# Minibinder substitutions against an Abiotrophia protein-tyrosine-phosphatase

The target is a protein-tyrosine-phosphatase from Abiotrophia.

Target sequence: MVKVIFVCLGNICRSPMAEAIFSHLVAEAGLSDQITIDSAATSPWEIGKTIHEGANERLQALGIPTPKHVARQLDIEDIKADYIIGMDEPNLRAINYLIGARPSGEVNMLLHYAGEETQIADPWYTEDFDTAFSEIYRGCQALLAHIQSRHSFNQDTPSI

Starting binder sequence: MSALERFKEEMREVVEKGDISGIDLFFYFDQFIQYVDEEEREEVLEFALEIYEEWEERRRRRQ

Predicted structure:
Amino acid sequence: MVKVIFVCLGNICRSPMAEAIFSHLVAEAGLSDQITIDSAATSPWEIGKTIHEGANERLQALGIPTPKHVARQLDIEDIKADYIIGMDEPNLRAINYLIGARPSGEVNMLLHYAGEETQIADPWYTEDFDTAFSEIYRGCQALLAHIQSRHSFNQDTPSI
Amino acid sequence: MSALERFKEEMREVVEKGDISGIDLFFYFDQFIQYVDEEEREEVLEFALEIYEEWEERRRRRQ
Repeated sequence: MVKVIFVCLGNICRSPMAEAIFSHLVAEAGLSDQITIDSAATSPWEIGKTIHEGANERLQALGIPTPKHVARQLDIEDIKADYIIGMDEPNLRAINYLIGARPSGEVNMLLHYAGEETQIADPWYTEDFDTAFSEIYRGCQALLAHIQSRHSFNQDTPSI
Repeated sequence: MSALERFKEEMREVVEKGDISGIDLFFYFDQFIQYVDEEEREEVLEFALEIYEEWEERRRRRQ
């Protein structure tokens, strides 16, 4: 079982969108029973709220159901995840602050897996959900490919 | 409403609730500073001092 946690400042725009997109891609790959997916915030700012309307509109446009996820703050138990994925450098700073010197899963920005140094801007400030969605989708595709290259999964259709 | 106005409003609400730590306050600013224009820098600095003083005042009152 591989555990993935997506992280952003508030857990209402970027990380719940990433969770929903990645869950969709994992289901399409037939891996839903072998990959656990969650999201959390670096801050207490939006605790208790659901996904931002702008983010959900983009998910719905692709037929992805409205997430029921409720914003929560990242805590010490979350560092046990295999992949802890931030959207930008401030997310990574907050994640690394929580982890400190403790052993943890792999910490990277999402687009690192696509071979990029691009940060995913917070659409709460930019009001640009289309760019954020496109970047998150691309990053999630690359992340899934990375995970499949690093882990053995039960699959009926090998790469032949 | 501008991004700065939205940020200020949210920060006042968070500090008013009274259970935010100093490190959480820092990470709010760390995130927001990415979106600050040059002409906004002094206003953001003045706000940071104002909100820090309010946060400290509320923290002391819980003693």

Structures and outcomes are computed rather than measured, with each effect drawn from a comparison of predicted interfaces.

## Trial 1: D24->S + Q34->H

D24->S + Q34->H, in binder helix 2, ranks worse than the starting design. Originally, D24 lies against target P44 and hydrogen-bonds to target Q73, while Q34 rests on target P90. Serine may be too short to reach Q73, but the variant cannot be placed reliably, so the cause is uncertain.

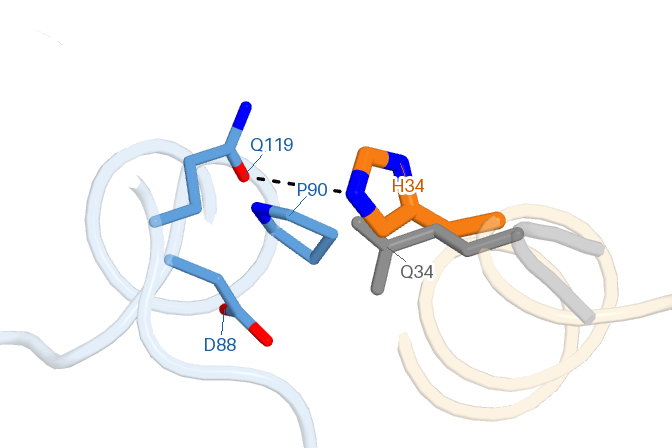
Q34->H near target D88, P90 and Q119, with the old side chain in gray, the new one in orange and target residues in blue. The close-ups each come from a single predicted structure, whose polar contacts are dashed; the discussion ignores those that don't recur across predictions.

## Trial 2: D24->L + F27->L + Q34->R

D24->L + F27->L + Q34->R, all in helix 2, comes out far behind the starting design in the prediction. The original F27 ring covers target R93, A94 and Y97. Leucine offers less surface there and cannot reproduce the hydrogen bond of binder D24. Either could matter, though no dependable pose shows the new contacts.

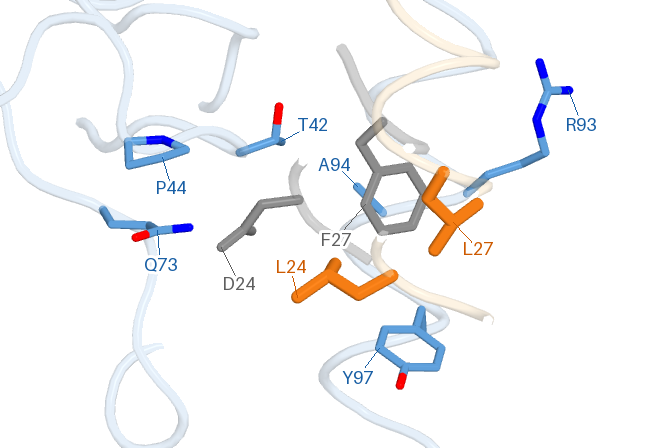
F27->L + D24->L near target P44, Q73, R93, A94 and Y97.

## Trial 3: E10->M + D30->H + Q31->M

E10->M + D30->H + Q31->M, spanning helices 1 and 2, is predicted to be very damaging. In the starting design, D30 forms a salt bridge with target R93, and Q31 hydrogen-bonds to target D88 and N91. Losing these polar groups may outweigh any relief from removing the E10 charge near target E46. The variant's placement is again uncertain.

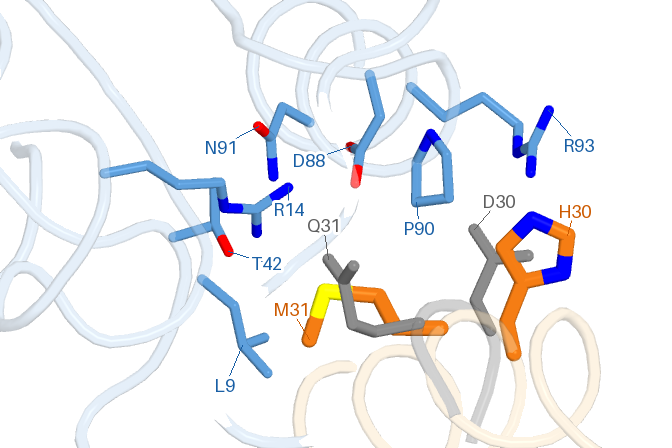
Q31->M + D30->H, overlaid on the earlier design's pose, near target D88, P90, N91 and R93.

## Trial 4: E10->R + Y28->H

E10->R + Y28->H ranks far better than the starting design. In helix 1, E10 touches target W124 but sits near the similarly charged target E46. Arginine forms a salt bridge with that acid and lies against both target W45 and W124. In helix 2, H28 keeps the tyrosine's contact with target L9 and trades target W45 for packing and a hydrogen bond with target S43.

Turning repulsion into attraction is a plausible source of the gain, although the two effects are not separated. Both substitutions are carried forward.

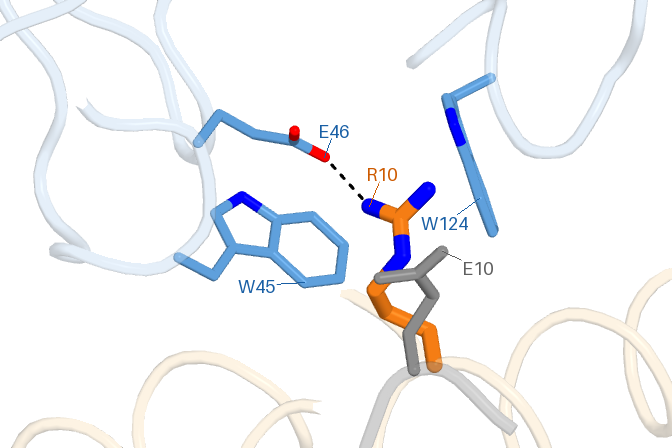
E10->R beside target W45, E46 and W124.

## Trial 5: H28->D

With H28->D, predicted affinity is lower than for the best design so far. Aspartate touches and hydrogen-bonds to target W45 but gives up target L9 and S43. A ring probably suits this partly nonpolar site better than a short, charged side chain, and H28 stays.

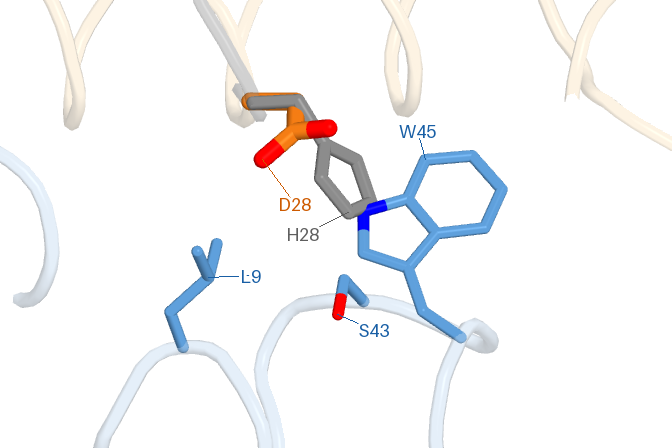
H28->D among target L9, S43 and W45.

## Trial 6: V14->M

V14->M, in helix 1, is expected to enhance affinity. Both side chains contact target W45, but the longer, flexible methionine may fit its indole ring more closely. Elsewhere, binder F27 gains contacts with target T42 and L98, while binder R6 stops packing against target E127, so the effect may be partly indirect. M14 joins the best design so far.

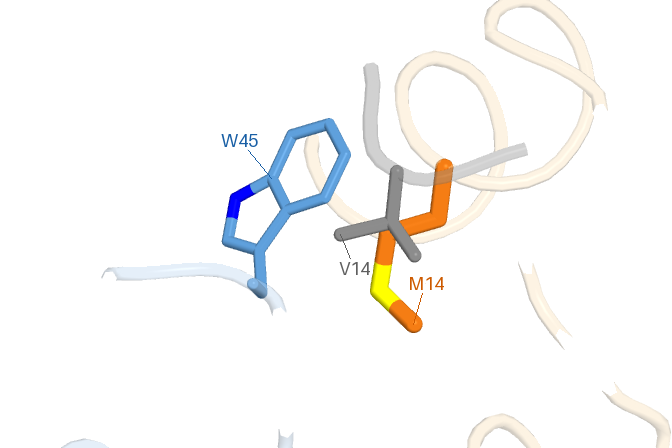
V14->M next to target W45.

## Trial 7: R6->H + K17->V + F32->Q

R6->H + K17->V + F32->Q ranks far worse than the best design so far. In helix 1, H6 still touches target W124 but lacks the arginine's hydrogen bond to that backbone and its salt bridge with target E127. V17 loses the lysine's contact with target W45. In helix 2, Q32 stays against target Y125 and adds a hydrogen bond to it, while binder F7 loses that ring. The cost cannot be assigned to one substitution.

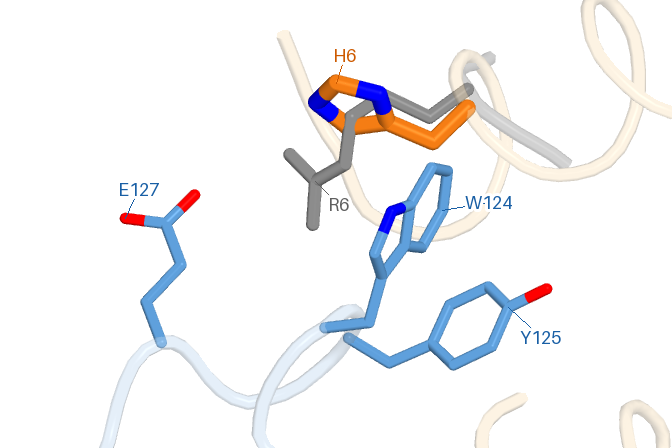
R6->H near target W124, Y125 and E127.

## Trial 8: R6->F + E13->D

R6->F + E13->D, both in helix 1, is predicted to be damaging. Phenylalanine lies against target W124 but can supply neither polar interaction of binder R6. The shorter D13 no longer holds contact with target W45, and binder K17 loses it too. Either set of losses could contribute.

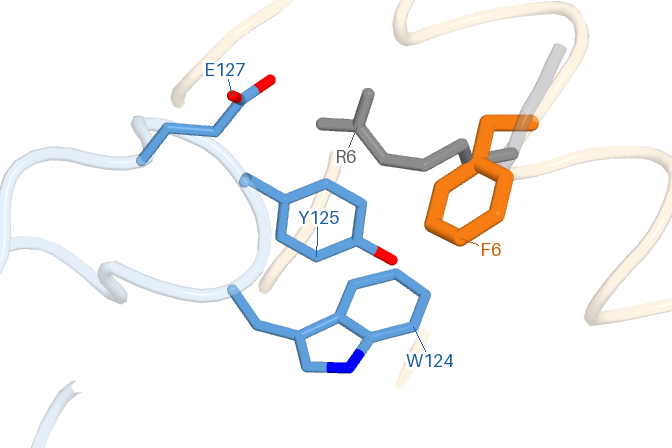
R6->F near target W124, Y125 and E127.

## Trial 9: Q31->H + F32->L + W55->E

Q31->H + F32->L + W55->E comes out behind in the prediction. H31 keeps target L9 but exchanges hydrogen bonds to target R14 and D88 for one to target D122. Both H31 and L32 touch target Y125. Binder position 55, in helix 3, has no persistent target contact before or after, so any effect there may act through the fold. Helix 1 also loses some packing against target W45 and W124, leaving several possible causes.

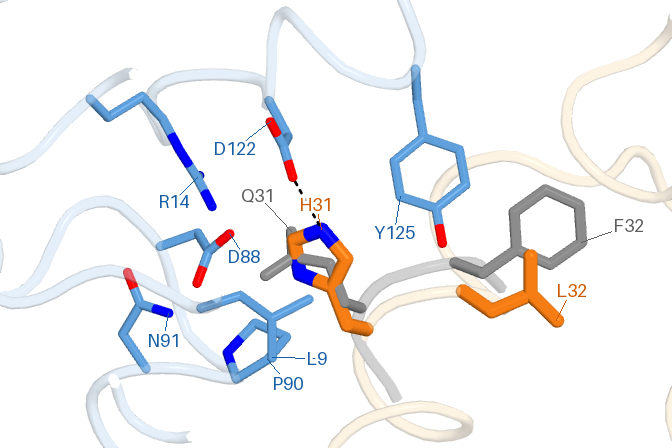
Q31->H + F32->L among target L9, R14, D88, D122 and Y125.

## Trial 10: I20->L

I20->L, in a binder loop, is predicted to be tolerated, ranking about level with the best design so far. Isoleucine only grazes target P44 and W45, whereas leucine settles against P44. This exchange of similar hydrophobic residues brings no evident benefit, and I20 is retained.

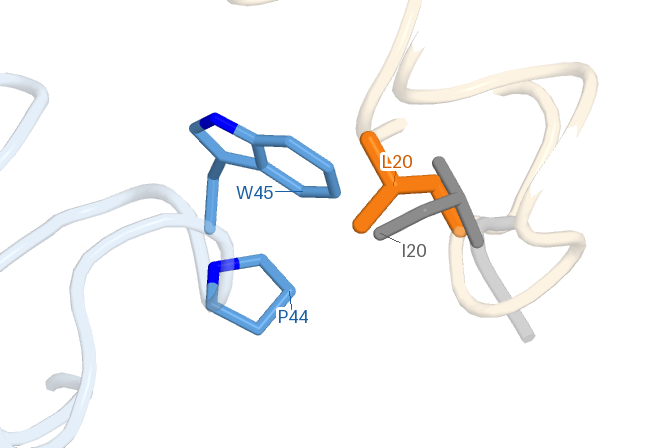
I20->L beside target P44 and W45.

## Trial 11: A3->S + I23->V + Q34->R

A3->S + I23->V + Q34->R is expected to reduce affinity sharply. Position 3, early in helix 1, remains at the fringe of the interface. In helix 2, the smaller V23 loses target Y97, while R34 drops the glutamine's hydrogen bond to target D88 and only brushes target P90. The binder shifts, its R6 leaving target W124 and its R10 leaving target W45. Weaker anchoring of helix 2 may underlie this rearrangement.

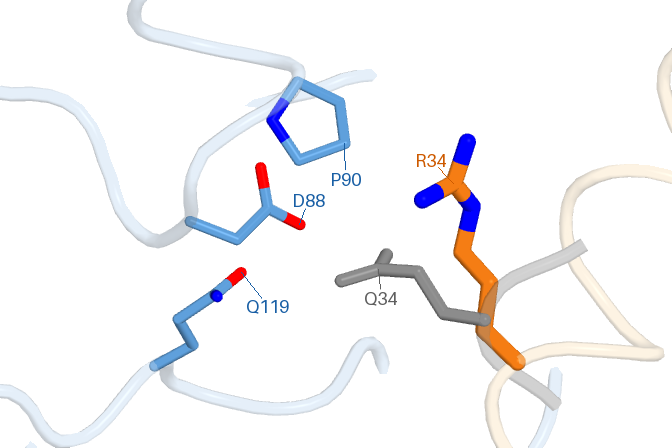
Q34->R near target D88, P90 and Q119.

## Trial 12: F7->D + D24->A + F32->Q

Predicted affinity is much lower with F7->D + D24->A + F32->Q. Both phenylalanines originally contact target Y125. D7 hydrogen-bonds to it instead, Q32 stays against it, and A24 hardly reaches target P44. Binder R6 also loses its hydrogen bond to target W124 and its salt bridge with target E127. An acid placed beside R6 might disturb these interactions, but this trial does not isolate that effect.

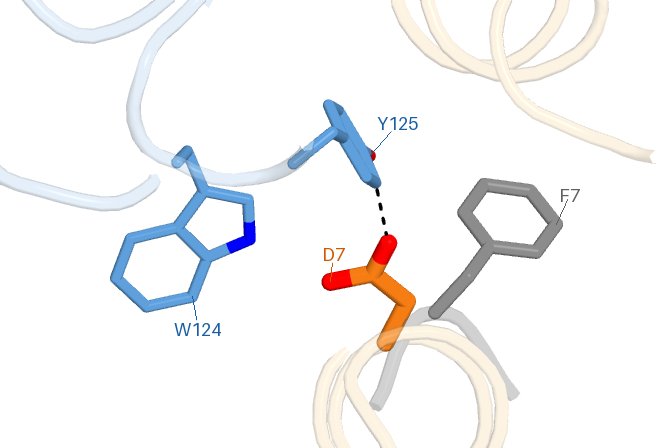
F7->D beside target W124 and Y125.

## Trial 13: D30->R

D30->R, in helix 2, ranks worse than the best design so far. Aspartate rests on target P90 and pairs with target R93, whereas arginine finds no lasting partner. The pose shifts, separating binder R6 from target W124 and binder R10 from target W45. The likely reason is that a positive charge replaces an acid suited to target R93.

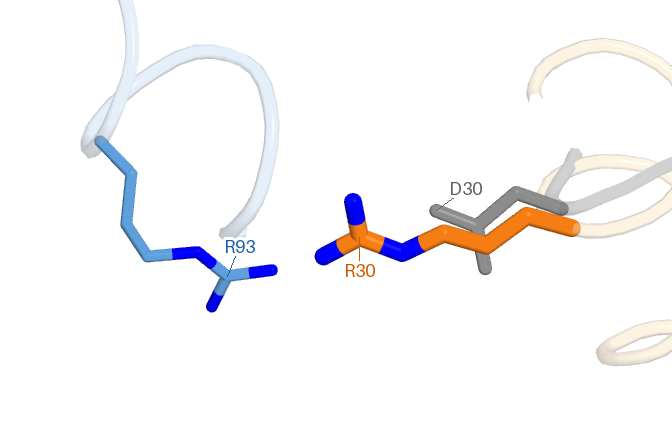
D30->R near target R93, with the old binder overlaid on the new pose.

## Trial 14: R6->F

R6->F alone is expected to reduce affinity. As in trial 8, contact with target W124 survives, but the hydrogen bond to its backbone and the salt bridge with target E127 disappear, and binder K17 leaves target W45. The substitution therefore carries a predicted cost without E13->D, suggesting that packing alone is insufficient at binder position 6.

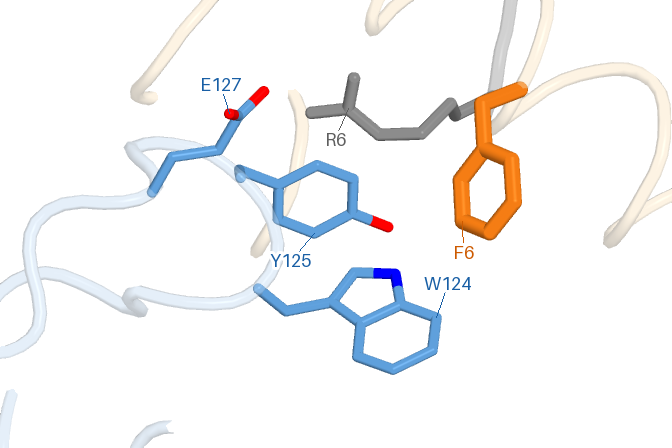
R6->F alongside target W124, Y125 and E127.

## Trial 15: R6->M + R10->D + D30->Q

R6->M + R10->D + D30->Q comes out far behind in the prediction. The substitutions remove the salt bridges to target E127, E46 and R93, respectively, and make binder position 10 acidic again. The pose shifts, and binder E13, M14 and K17 all leave target W45. This is consistent with the charge pairs jointly holding the helices in register.

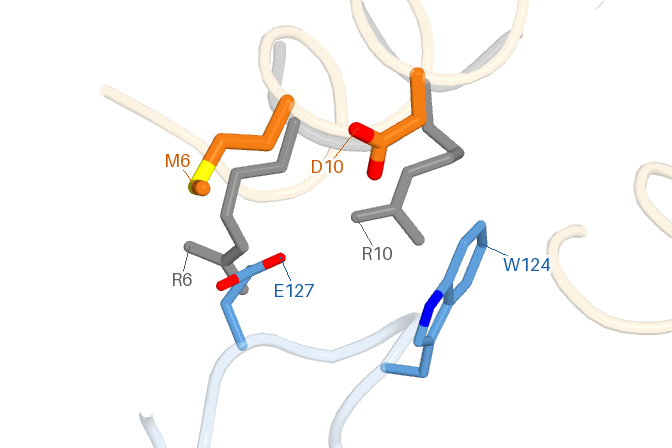
R10->D + R6->M near target W124 and E127, with the old binder overlaid on the new pose.

## Trial 16: R6->K + F7->G + Q34->N

R6->K + F7->G + Q34->N is predicted to be advantageous. Lysine, also long and positive, preserves the arginine's interactions with target W124 and E127. Glycine gives up most contact with target Y125, so a ring at binder position 7 appears dispensable here. N34 stays on target P90 and moves its hydrogen bond from target D88 to Q119.

Nearby, binder Q31 gains packing against target Y125 and a hydrogen bond to target D122, while binder Y35 replaces it as a partner of target R14. Binder F27 loses target T42 and L98. The reorganized polar network may explain the gain, but no single substitution can be credited. All three are carried forward.

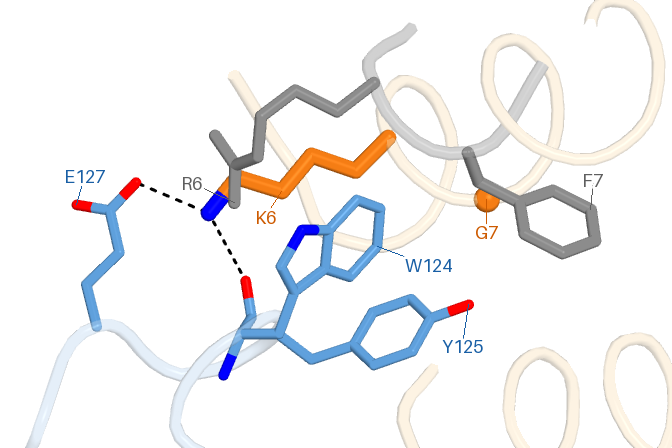
R6->K + F7->G near target W124, Y125 and E127.

## Trial 17: A3->P

A3->P leaves predicted affinity about unchanged. Both residues only skim target Y125, and proline is often accommodated in the first turn of a helix, which may explain the tolerance. A3 is retained.

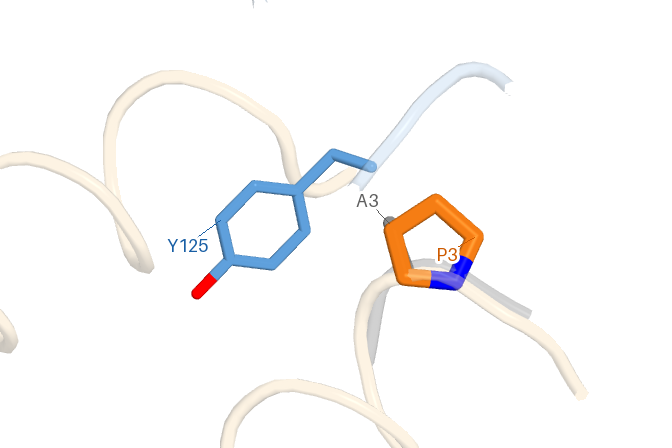
A3->P next to target Y125.

## R6->K + F7->G + E10->R + V14->M + Y28->H + Q34->N

The best design overall combines the substitutions from trials 4, 6 and 16. It ranks far better than the start, and its interface is predicted with confidence.

Final binder sequence: MSALEKGKERMREMVEKGDISGIDLFFHFDQFINYVDEEEREEVLEFALEIYEEWEERRRRRQ

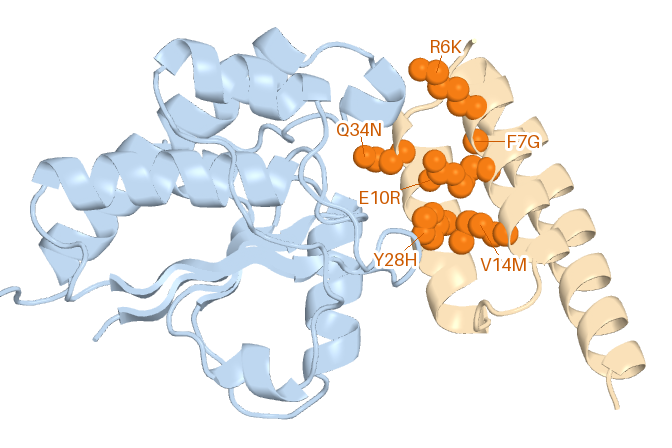
The whole final complex, with the target in pale blue, the binder in pale orange and side chains that differ from the start as orange spheres.

On binder helix 1, the predictions favor long, positive side chains at positions 6 and 10, which pair with target E127 and E46 while lying against target W124. Methionine is preferred to valine at position 14, where it joins binder R10, E13 and K17 around target W45.

On helix 2, they favor an acid at position 30 facing target R93, and histidine over aspartate at 28, beside target L9 and S43. With less certainty, because the evidence comes from combined substitutions, they favor bulky hydrophobic residues at 23 and 27 against target Y97, phenylalanine at 32 against target Y125, and hydrogen-bonding D24, Q31 and N34. Binder Y35 bonds to target R14, D88 and the D122 backbone but is never varied.

The predictions argue against an acid at binder position 10 or 28, a positive charge at 30, an uncharged residue at 6, and combinations that strip packing from target W45 or Y97.